The starting design was an antibody Fv, a paired heavy-chain and light-chain variable domain, modelled against an acyl-CoA thioesterase from Alphaproteobacteria. Every structure and every effect on binding described here was computed, not measured, and should be read as a prediction.

Target sequence: MSEPFIHEIKVTWGDCDPAQIVYTGRIPNFCLDAINAFVDHHLGGGWFVQEMDNDMGMPFVSMALDFRAPVTPRHPLRCEVVPTRLGNTSITFRVTGRQDGKLNFEGTFTEVFVQASTFTKNPPPDHVRAVLEPLVRD

Starting design: VH: EVQLVESGGGLVQPGGSLRLSCEASEITVSKNKMNWVRQAPGKGLEWVSIIYVSGQTKYADSVKGRFTISRDNSKNTMYLQMNSLRAEDTAVYYCARAILYNALAFWGQGTLVTVSS VL: QSVLTQPPSVSAAPGQKVTISCSGSSSNIEGGRVSWYQQLPGTAPKLLIYDNNQRSSGIPDRFSGSKSGTSATLGITGLQTGDEADYYCGTVDKSTSYTVFGGGTKLTVL

This is the structural model for those sequences.
């Protein structure tokens, strides 16, 4: 099928705590940036564009992360983003972070689709589902 | 300085057809949520239709199946094709650009459609 | 007639304050994003307020919006004769999934 979507992040000094590794609380931000980049790539605009221009919001309803190794500024952080489930009104992503081939973290993130102007759950438009459905891998 | 100019209104018999145009300047029609809103003489505002940036469309129940919103990006123009016109379609038709949460921030001056024998 | 109910008219003297109500339901006003429009005689509507209480560009702060439960309110202070117009509330209705307007309120400045 298609190759996994990879979003590469340059880890900076500003992301780190005094021990010179990335503070754990910043890892969710990296994951969200990677998912937004996935949305931007496949749907022609990230969350802001979808909400403002197409009345489609994608609020998060759950996030879970497993931390395996410290993230440091020594290497780019490669975030693999894979949709693992597309429901009637929801989508679940797996995000896997790696530096220099080593697994740093893995997470599961679920968003729901809403009509942004009413903040009411509803299915994504047909053209959005058509783009996302073939990308799903369990 | 955003300008929306409607045209194509006029007198038409019941069952007839008419196409309205909305030409835009200083905004790009294909990059905005564009709407039609109508106002019958002496009455209030009634939303008619929207075309989203994606090209998805929605219609009020009163016009669904009879009216079609479209756009021509090379002319920076939005259209409303009106078929099977009825007396209750008599109104001034405004084109309008929506902003955040579909609030209608920019309006044209309107074009009058009269449906009468 | 309209899904959103407004008083047909209100009046007040120059310099006074007036409020215009917009009554709806749980499918529109409650939880929704209310906008307000001014229509001067013979002209197209003009956006005053969006997202319940945000003033549109160029709108003076004597115009304000608020929302409580299934009702929204437009407030106008320091009334001027140029404020004489029809005023409409609008929002997206959850049950129809598209924009609905109130019936309009004629403001007379005496």
């Amino acid at each position: 099928m298609s190759e996994p979507f990879i979003h590469e992040i340059k880890v900076t000094w500003g992301d780190c705590d005094p021990a010179q590794i990335v503070y754990t609380g910043r890892i969710p931000n990296f994951c969200l940036d990677a998912i937004n980049a996935f949305v931007d790539h496949h749907l022609g605009g990230g969350w802001f564009v979808q909400e403002m221009d197409n009345d489609m919001g994608m609020p998060f309803v759950s996030m879970a992360l497993d931390f395996r190794a410290p993230v440091t500024p020594r290497h780019p952080l490669r975030c693999e983003v894979v949709p693992t489930r597309l429901g009637n009104t929801s989508i679940t992503f797996r995000v896997t972070g790696r530096q220099d081939g080593k697994l740093n973290f893995e997470g599961t993130f679920t968003e729901v689709f809403v009509q942004a102007s009413t903040f009411t759950k509803n299915p994504p438009p047909d053209h959005v589902r058509a783009v996302l459905e073939p990308l799903v891998r369990d | 300085e955003v300008q929306l100019v409607e045209s194509g209104g006029g007198l038409v018999q019941p069952g007839g057809s008419l196409r309205l145009s909305c030409e835009a300047s200083e905004i790009t029609v294909s990059k905005n949520k564009m709407n039609w809103v109508r106002q019958a003489p002496g009455k209030g505002l009634e939303w008619v239709s929207i075309i989203y940036v994606s090209g998805q469309t929605k219609y009020a129940d009163s016009v669904k199946g009879r009216f079609t919103i479209s756009r021509d990006n090379s002319k920076n123009t939005m259209y409303l094709q009106m078929n099977s016109l009825r007396a209750e379609d008599t109104a001034v038709y405004y084109c309008a650009r929506a902003i955040l949460y579909n609030a209608l921030a920019f309006w044209g001056q309107g074009t009058l459609v009269t449906v009468s024998s | 007639q309209s899904v959103l109910t407004q008083p047909p008219s209100v009046s007040a003297a120059p310099g006074q304050k007036v409020t215009i109500s917009c009554s709806g339901s749980s499918s529109n006003i409650e939880g929704g994003r209310v906008s307000w429009y001014q229509q001067l005689p013979g002209t197209a509507p003009k956006l005053l307020i969006y997202d319940n209480n945000q003033r549109s560009s160029g709108i003076p702060d004597r115009f304000s919006g608020s929302k409580s439960g299934t009702s929204a309110t437009l407030g106008i202070t320091g009334l001027q004769t140029g404020d004489e117009a029809d005023y409409y509330c609008g929002t997206v209705d959850k049950s129809t999934s598209y924009t609905v307007f109130g019936g309009g309120t004629k403001l007379t400045v005496l």

Residues are numbered sequentially along each chain, so the numbers do not follow an antibody scheme. In the starting model, the heavy-chain covered target residues 51-55. K33 in CDR-H1 hydrogen-bonded through its side chain to the backbone of target M52 and lay against D53. In CDR-H2, Y52 packed on target N54 and D55, V53 paired backbone to backbone with D53, the backbone of S54 hydrogen-bonded to target N54, and Q56 rested on P125. In CDR-H3, L100 covered M52, while Y101 and N102 hydrogen-bonded to E51 and D55. The light-chain contributed CDR-L3: V92 against S117 and T118, K94 against T118, and the backbone of S97 hydrogen-bonded to Q115.

## Step 1: heavy-chain Y52->W and S54->N

This pair of CDR-H2 mutations was predicted to be strongly deleterious, and the starting design remained the working design. Y52 had packed on target N54 and D55, and the S54 backbone had bonded to target N54. The double mutant gave no reliable placement at either position. Both new side chains are larger, so crowding is a possible cause, but the step could not show which mutation did the harm.

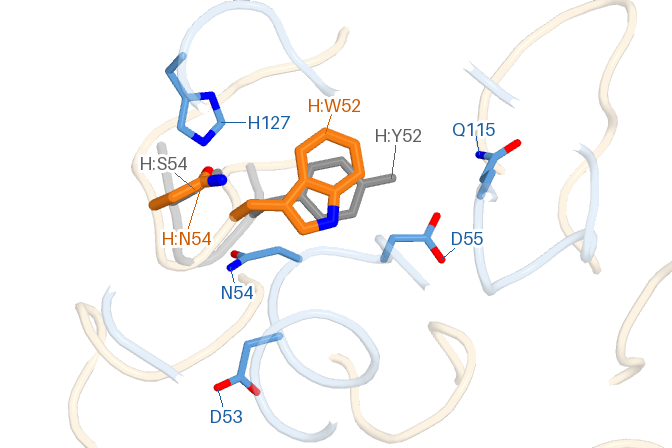
Heavy-chain Y52->W and S54->N near target D53, N54, D55, Q115 and H127, with old side chains gray, new ones orange and target residues blue. Throughout, dashed lines are the polar contacts of just the one model drawn; the discussion ignores those that don't recur across predictions.

## Step 2: light-chain S97->D

The aspartate variant was a far poorer predicted binder, and it was set aside. S97 sits in CDR-L3, where its backbone hydrogen-bonded to target Q115. With D97 the model no longer placed the loop dependably. Aspartate is bulkier than serine, and the extra size may not have been tolerated beside the target.

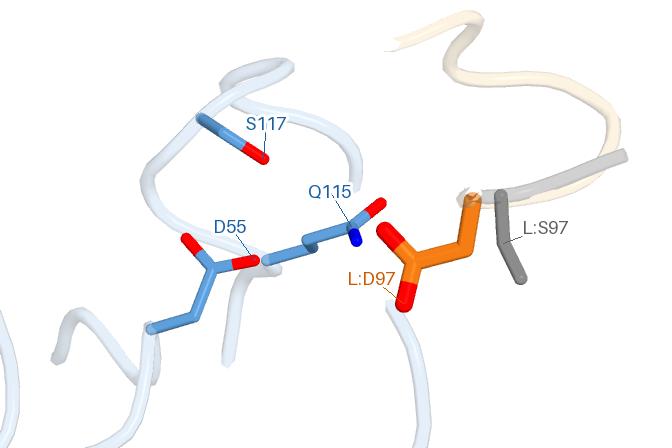
Light-chain S97->D, laid onto the earlier design's pose, with target D55, Q115 and S117.

## Step 3: heavy-chain S54->A

Trimming the serine hydroxyl from CDR-H2 was predicted to stabilize the complex, and the mutation was carried forward. The backbone bond from position 54 to target N54 survived, as it did not depend on the side chain, and A54 now also packed on target H127. Nearby, the Q56 side chain exchanged its packing on P125 for a hydrogen bond to the backbone of target N54. A small nonpolar side chain probably suited the contact with H127 better than a hydroxyl.

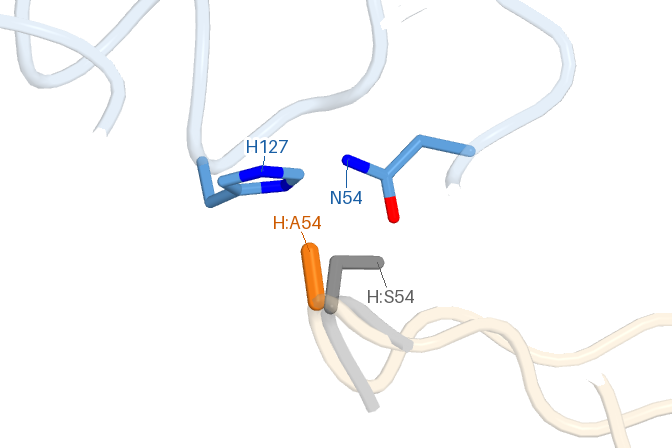
Heavy-chain S54->A with target N54 and H127.

## Step 4: light-chain S97->G

Glycine at this CDR-L3 position was predicted to be neutral, so the working design stayed unchanged. The backbone hydrogen bond to target Q115 was kept, which suggests that the serine side chain added little. On the heavy-chain, the A54 packing on H127 and the Q56 bond to target N54 were no longer seen, yet the overall prediction hardly moved.

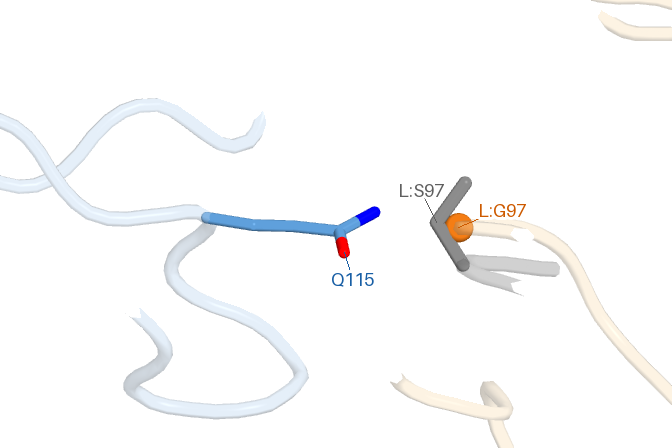
Light-chain S97->G with target Q115.

## Step 5: heavy-chain A98->S

This CDR-H3 mutation made no appreciable predicted difference and was not adopted. Neither A98 nor S98 held a steady contact with the target. The Q56 bond to the backbone of target N54 disappeared from the model, again without a clear predicted cost. Swapping one small side chain for another away from the contact surface would be expected to matter little.

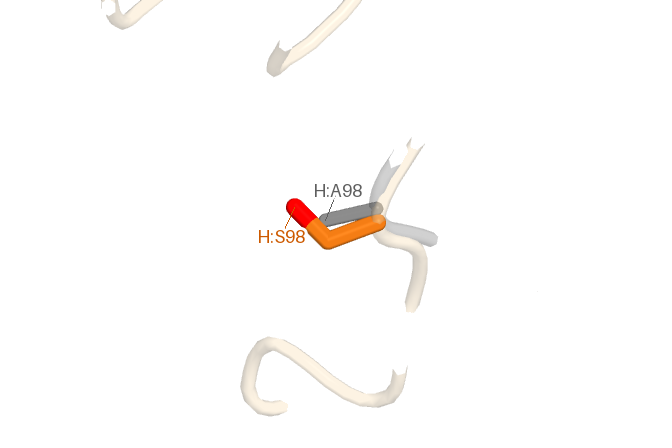
Heavy-chain A98->S, with no target residue close enough to be drawn.

## Step 6: heavy-chain Q56->K and light-chain S97->G

Together these mutations were predicted to destabilize the complex severely, and neither was kept. Q56 in CDR-H2 had bonded through its side chain to the backbone of target N54, and the S97 backbone had bonded to Q115. Neither contact could be read with confidence in the double mutant. Because S97->G alone had been neutral in the same working design, Q56->K was the likelier source of the loss. Lysine replaces a neutral amide with a positive charge, which may not have suited this site.

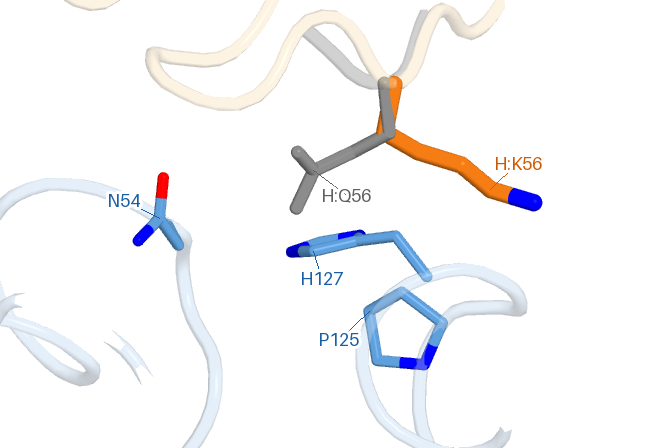
Heavy-chain Q56->K, laid onto the earlier design's pose, with target N54, P125 and H127.

## Step 7: heavy-chain Y101->I

Replacing this CDR-H3 tyrosine was predicted to be neutral, and Y101 was retained. In the working design, its ring made only light contact with target E51, A116 and S117. I101 packed on M52 and S117 instead, and heavy-chain K33 gained packing on M52. The new hydrophobic contacts perhaps offset what the aromatic ring had supplied.

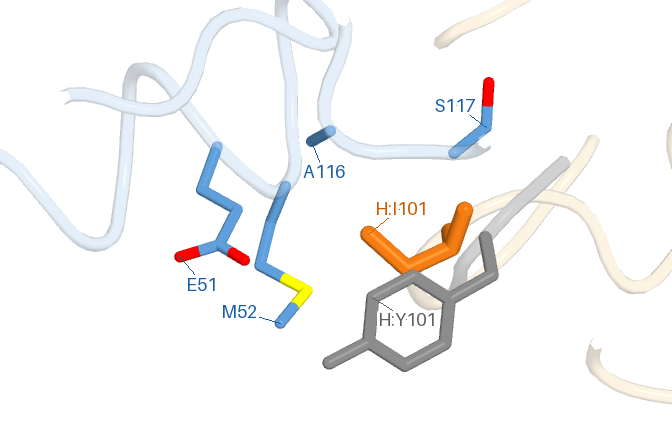
Heavy-chain Y101->I with target E51, M52, A116 and S117.

## Step 8: light-chain S97->N

Asparagine was predicted to be strongly deleterious here, and S97 stayed in place. The backbone bond to target Q115 could not be recovered in a trustworthy pose. Asparagine carries no charge, so the similar result with aspartate need not have been a charge effect. Size is the simpler inference, since both are larger than serine, whereas the smaller glycine was tolerated.

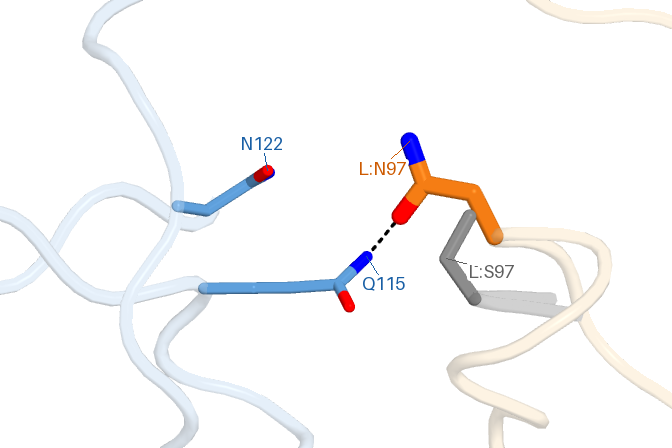
Light-chain S97->N with target Q115 and N122.

## Step 9: heavy-chain K58->Y

The tyrosine variant was predicted to bind about as well as the working design, which was left as it was. At the edge of CDR-H2, K58 had only grazed target Q115, and Y58 only grazed P125. Light-chain K94 gained packing on T120, while heavy-chain Q56 lost its bond to target N54. With so little contact before or after, a small effect was unsurprising.

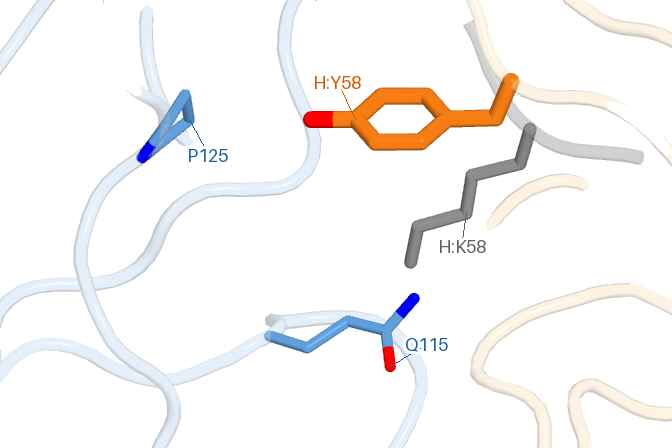
Heavy-chain K58->Y with target Q115 and P125.

## Step 10: heavy-chain Q56->S

Serine at this CDR-H2 position was a poorer predicted binder, so Q56 was kept. The glutamine side chain had bonded to the backbone of target N54, whereas S56 made only slight contact with H127. Serine is probably too short to replace that reach. Losing the bond cannot be the whole explanation, because it had also vanished in several neutral variants.

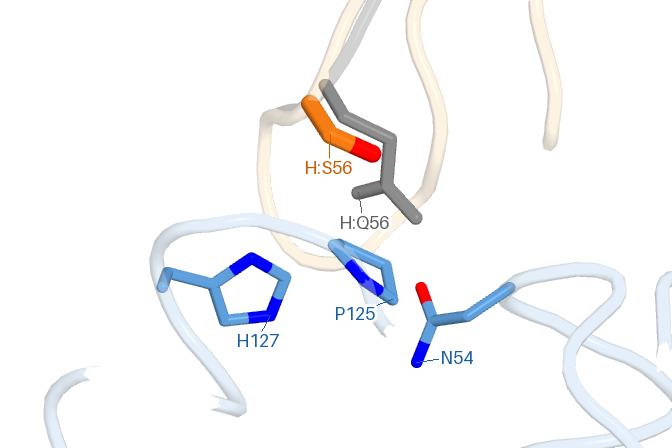
Heavy-chain Q56->S with target N54, P125 and H127.

## Step 11: light-chain V92->L

Leucine in place of this CDR-L3 valine was predicted to be strongly deleterious and was dropped. V92 had packed on target S117 and T118, but L92 yielded no dependable pose. Both residues are hydrophobic, so the larger side chain may simply have fitted poorly.

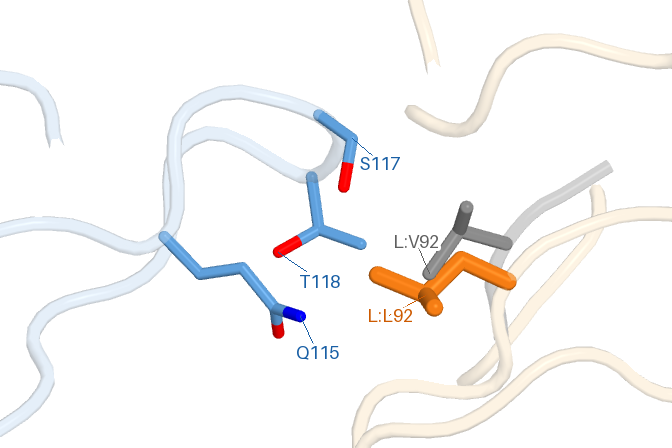
Light-chain V92->L with target Q115, S117 and T118.

## Step 12: heavy-chain L104->I and light-chain T96->L

This combination was predicted to be beneficial, and both mutations entered the working design. Neither position, one in CDR-H3 and the other in CDR-L3, steadily touched the target before or after. The contacts therefore do not explain the gain, and it cannot be divided between the two.

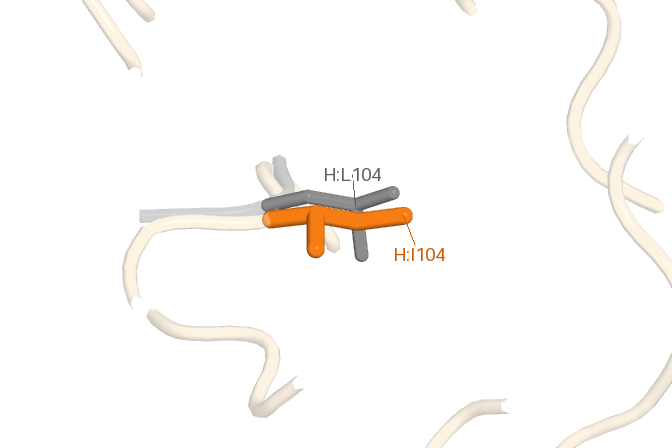
Heavy-chain L104->I, with no target residue close enough to be drawn.

## Step 13: heavy-chain L100->P

Proline in CDR-H3 gave a better predicted binder, and it was carried forward. P100 still packed on target M52, as L100 had, and neighboring Y101 gained packing on E51. Proline restricts backbone flexibility, which may have helped hold the loop in a favorable shape.

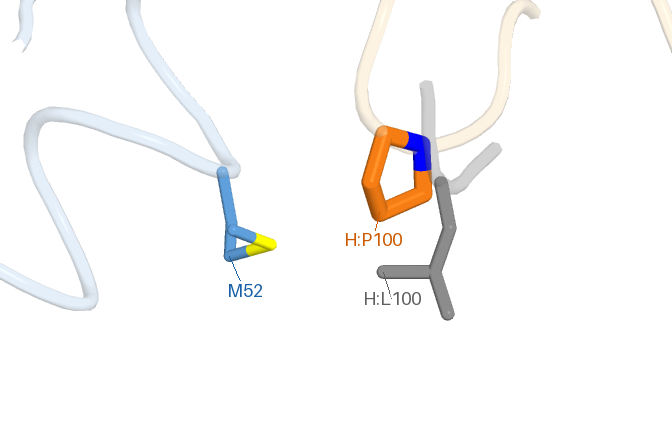
Heavy-chain L100->P with target M52.

## Step 14: light-chain K94->Q

Glutamine at this CDR-L3 position was predicted to be neutral, and K94 remained. Lysine had packed on target T118, and Q94 packed on both T118 and T120. The positive charge was apparently not essential to this contact.

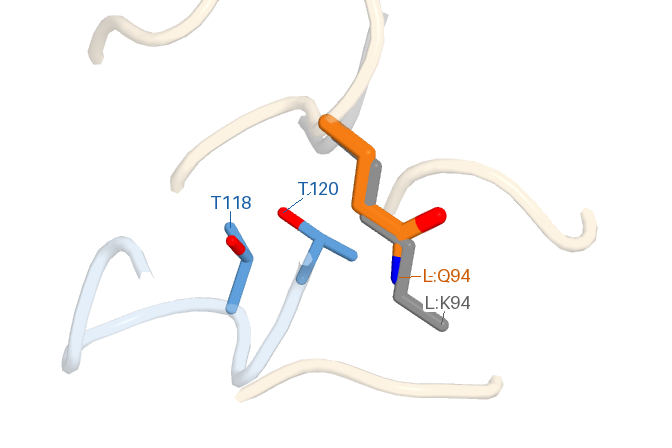
Light-chain K94->Q with target T118 and T120.

## The final design

The best design was the one reached at step 13, carrying heavy-chain S54->A, L100->P and L104->I with light-chain T96->L. It was predicted to be far better than the starting design, with moderate confidence in its modelled interface.

Final design: VH: EVQLVESGGGLVQPGGSLRLSCEASEITVSKNKMNWVRQAPGKGLEWVSIIYVAGQTKYADSVKGRFTISRDNSKNTMYLQMNSLRAEDTAVYYCARAIPYNAIAFWGQGTLVTVSS VL: QSVLTQPPSVSAAPGQKVTISCSGSSSNIEGGRVSWYQQLPGTAPKLLIYDNNQRSSGIPDRFSGSKSGTSATLGITGLQTGDEADYYCGTVDKSLSYTVFGGGTKLTVL

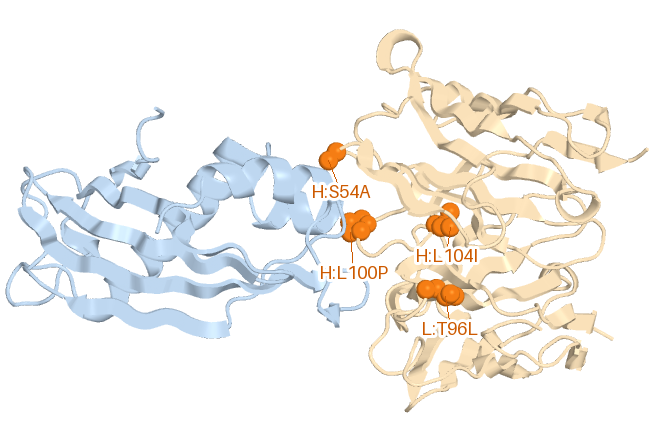
The whole final complex, with the target pale blue, the binder pale orange and the side chains that differ from the start shown as orange spheres.

## What this target wants from a binder

The predictions favored a heavy-chain surface that followed target residues 51-55. K33, Y52, V53 and N102 supplied much of it in the final model, but K33, V53 and N102 were never varied, and Y52 changed only alongside S54, so its own tolerance is unknown. Position 54 favored a small side chain: alanine improved on serine, while asparagine was tested only in the failed pair. Position 56 favored glutamine over the shorter serine and, with less certainty, over lysine. Position 100 favored proline over leucine against M52, and position 101 accepted tyrosine or isoleucine.

On the light-chain, position 97 needed to stay small, as serine or glycine, leaving its backbone free to bond to Q115; aspartate and asparagine are best avoided. Position 92 favored valine over leucine beside S117 and T118, and position 94 accepted lysine or glutamine. The L104->I and T96->L gain is worth keeping as a pair until each has been tested alone.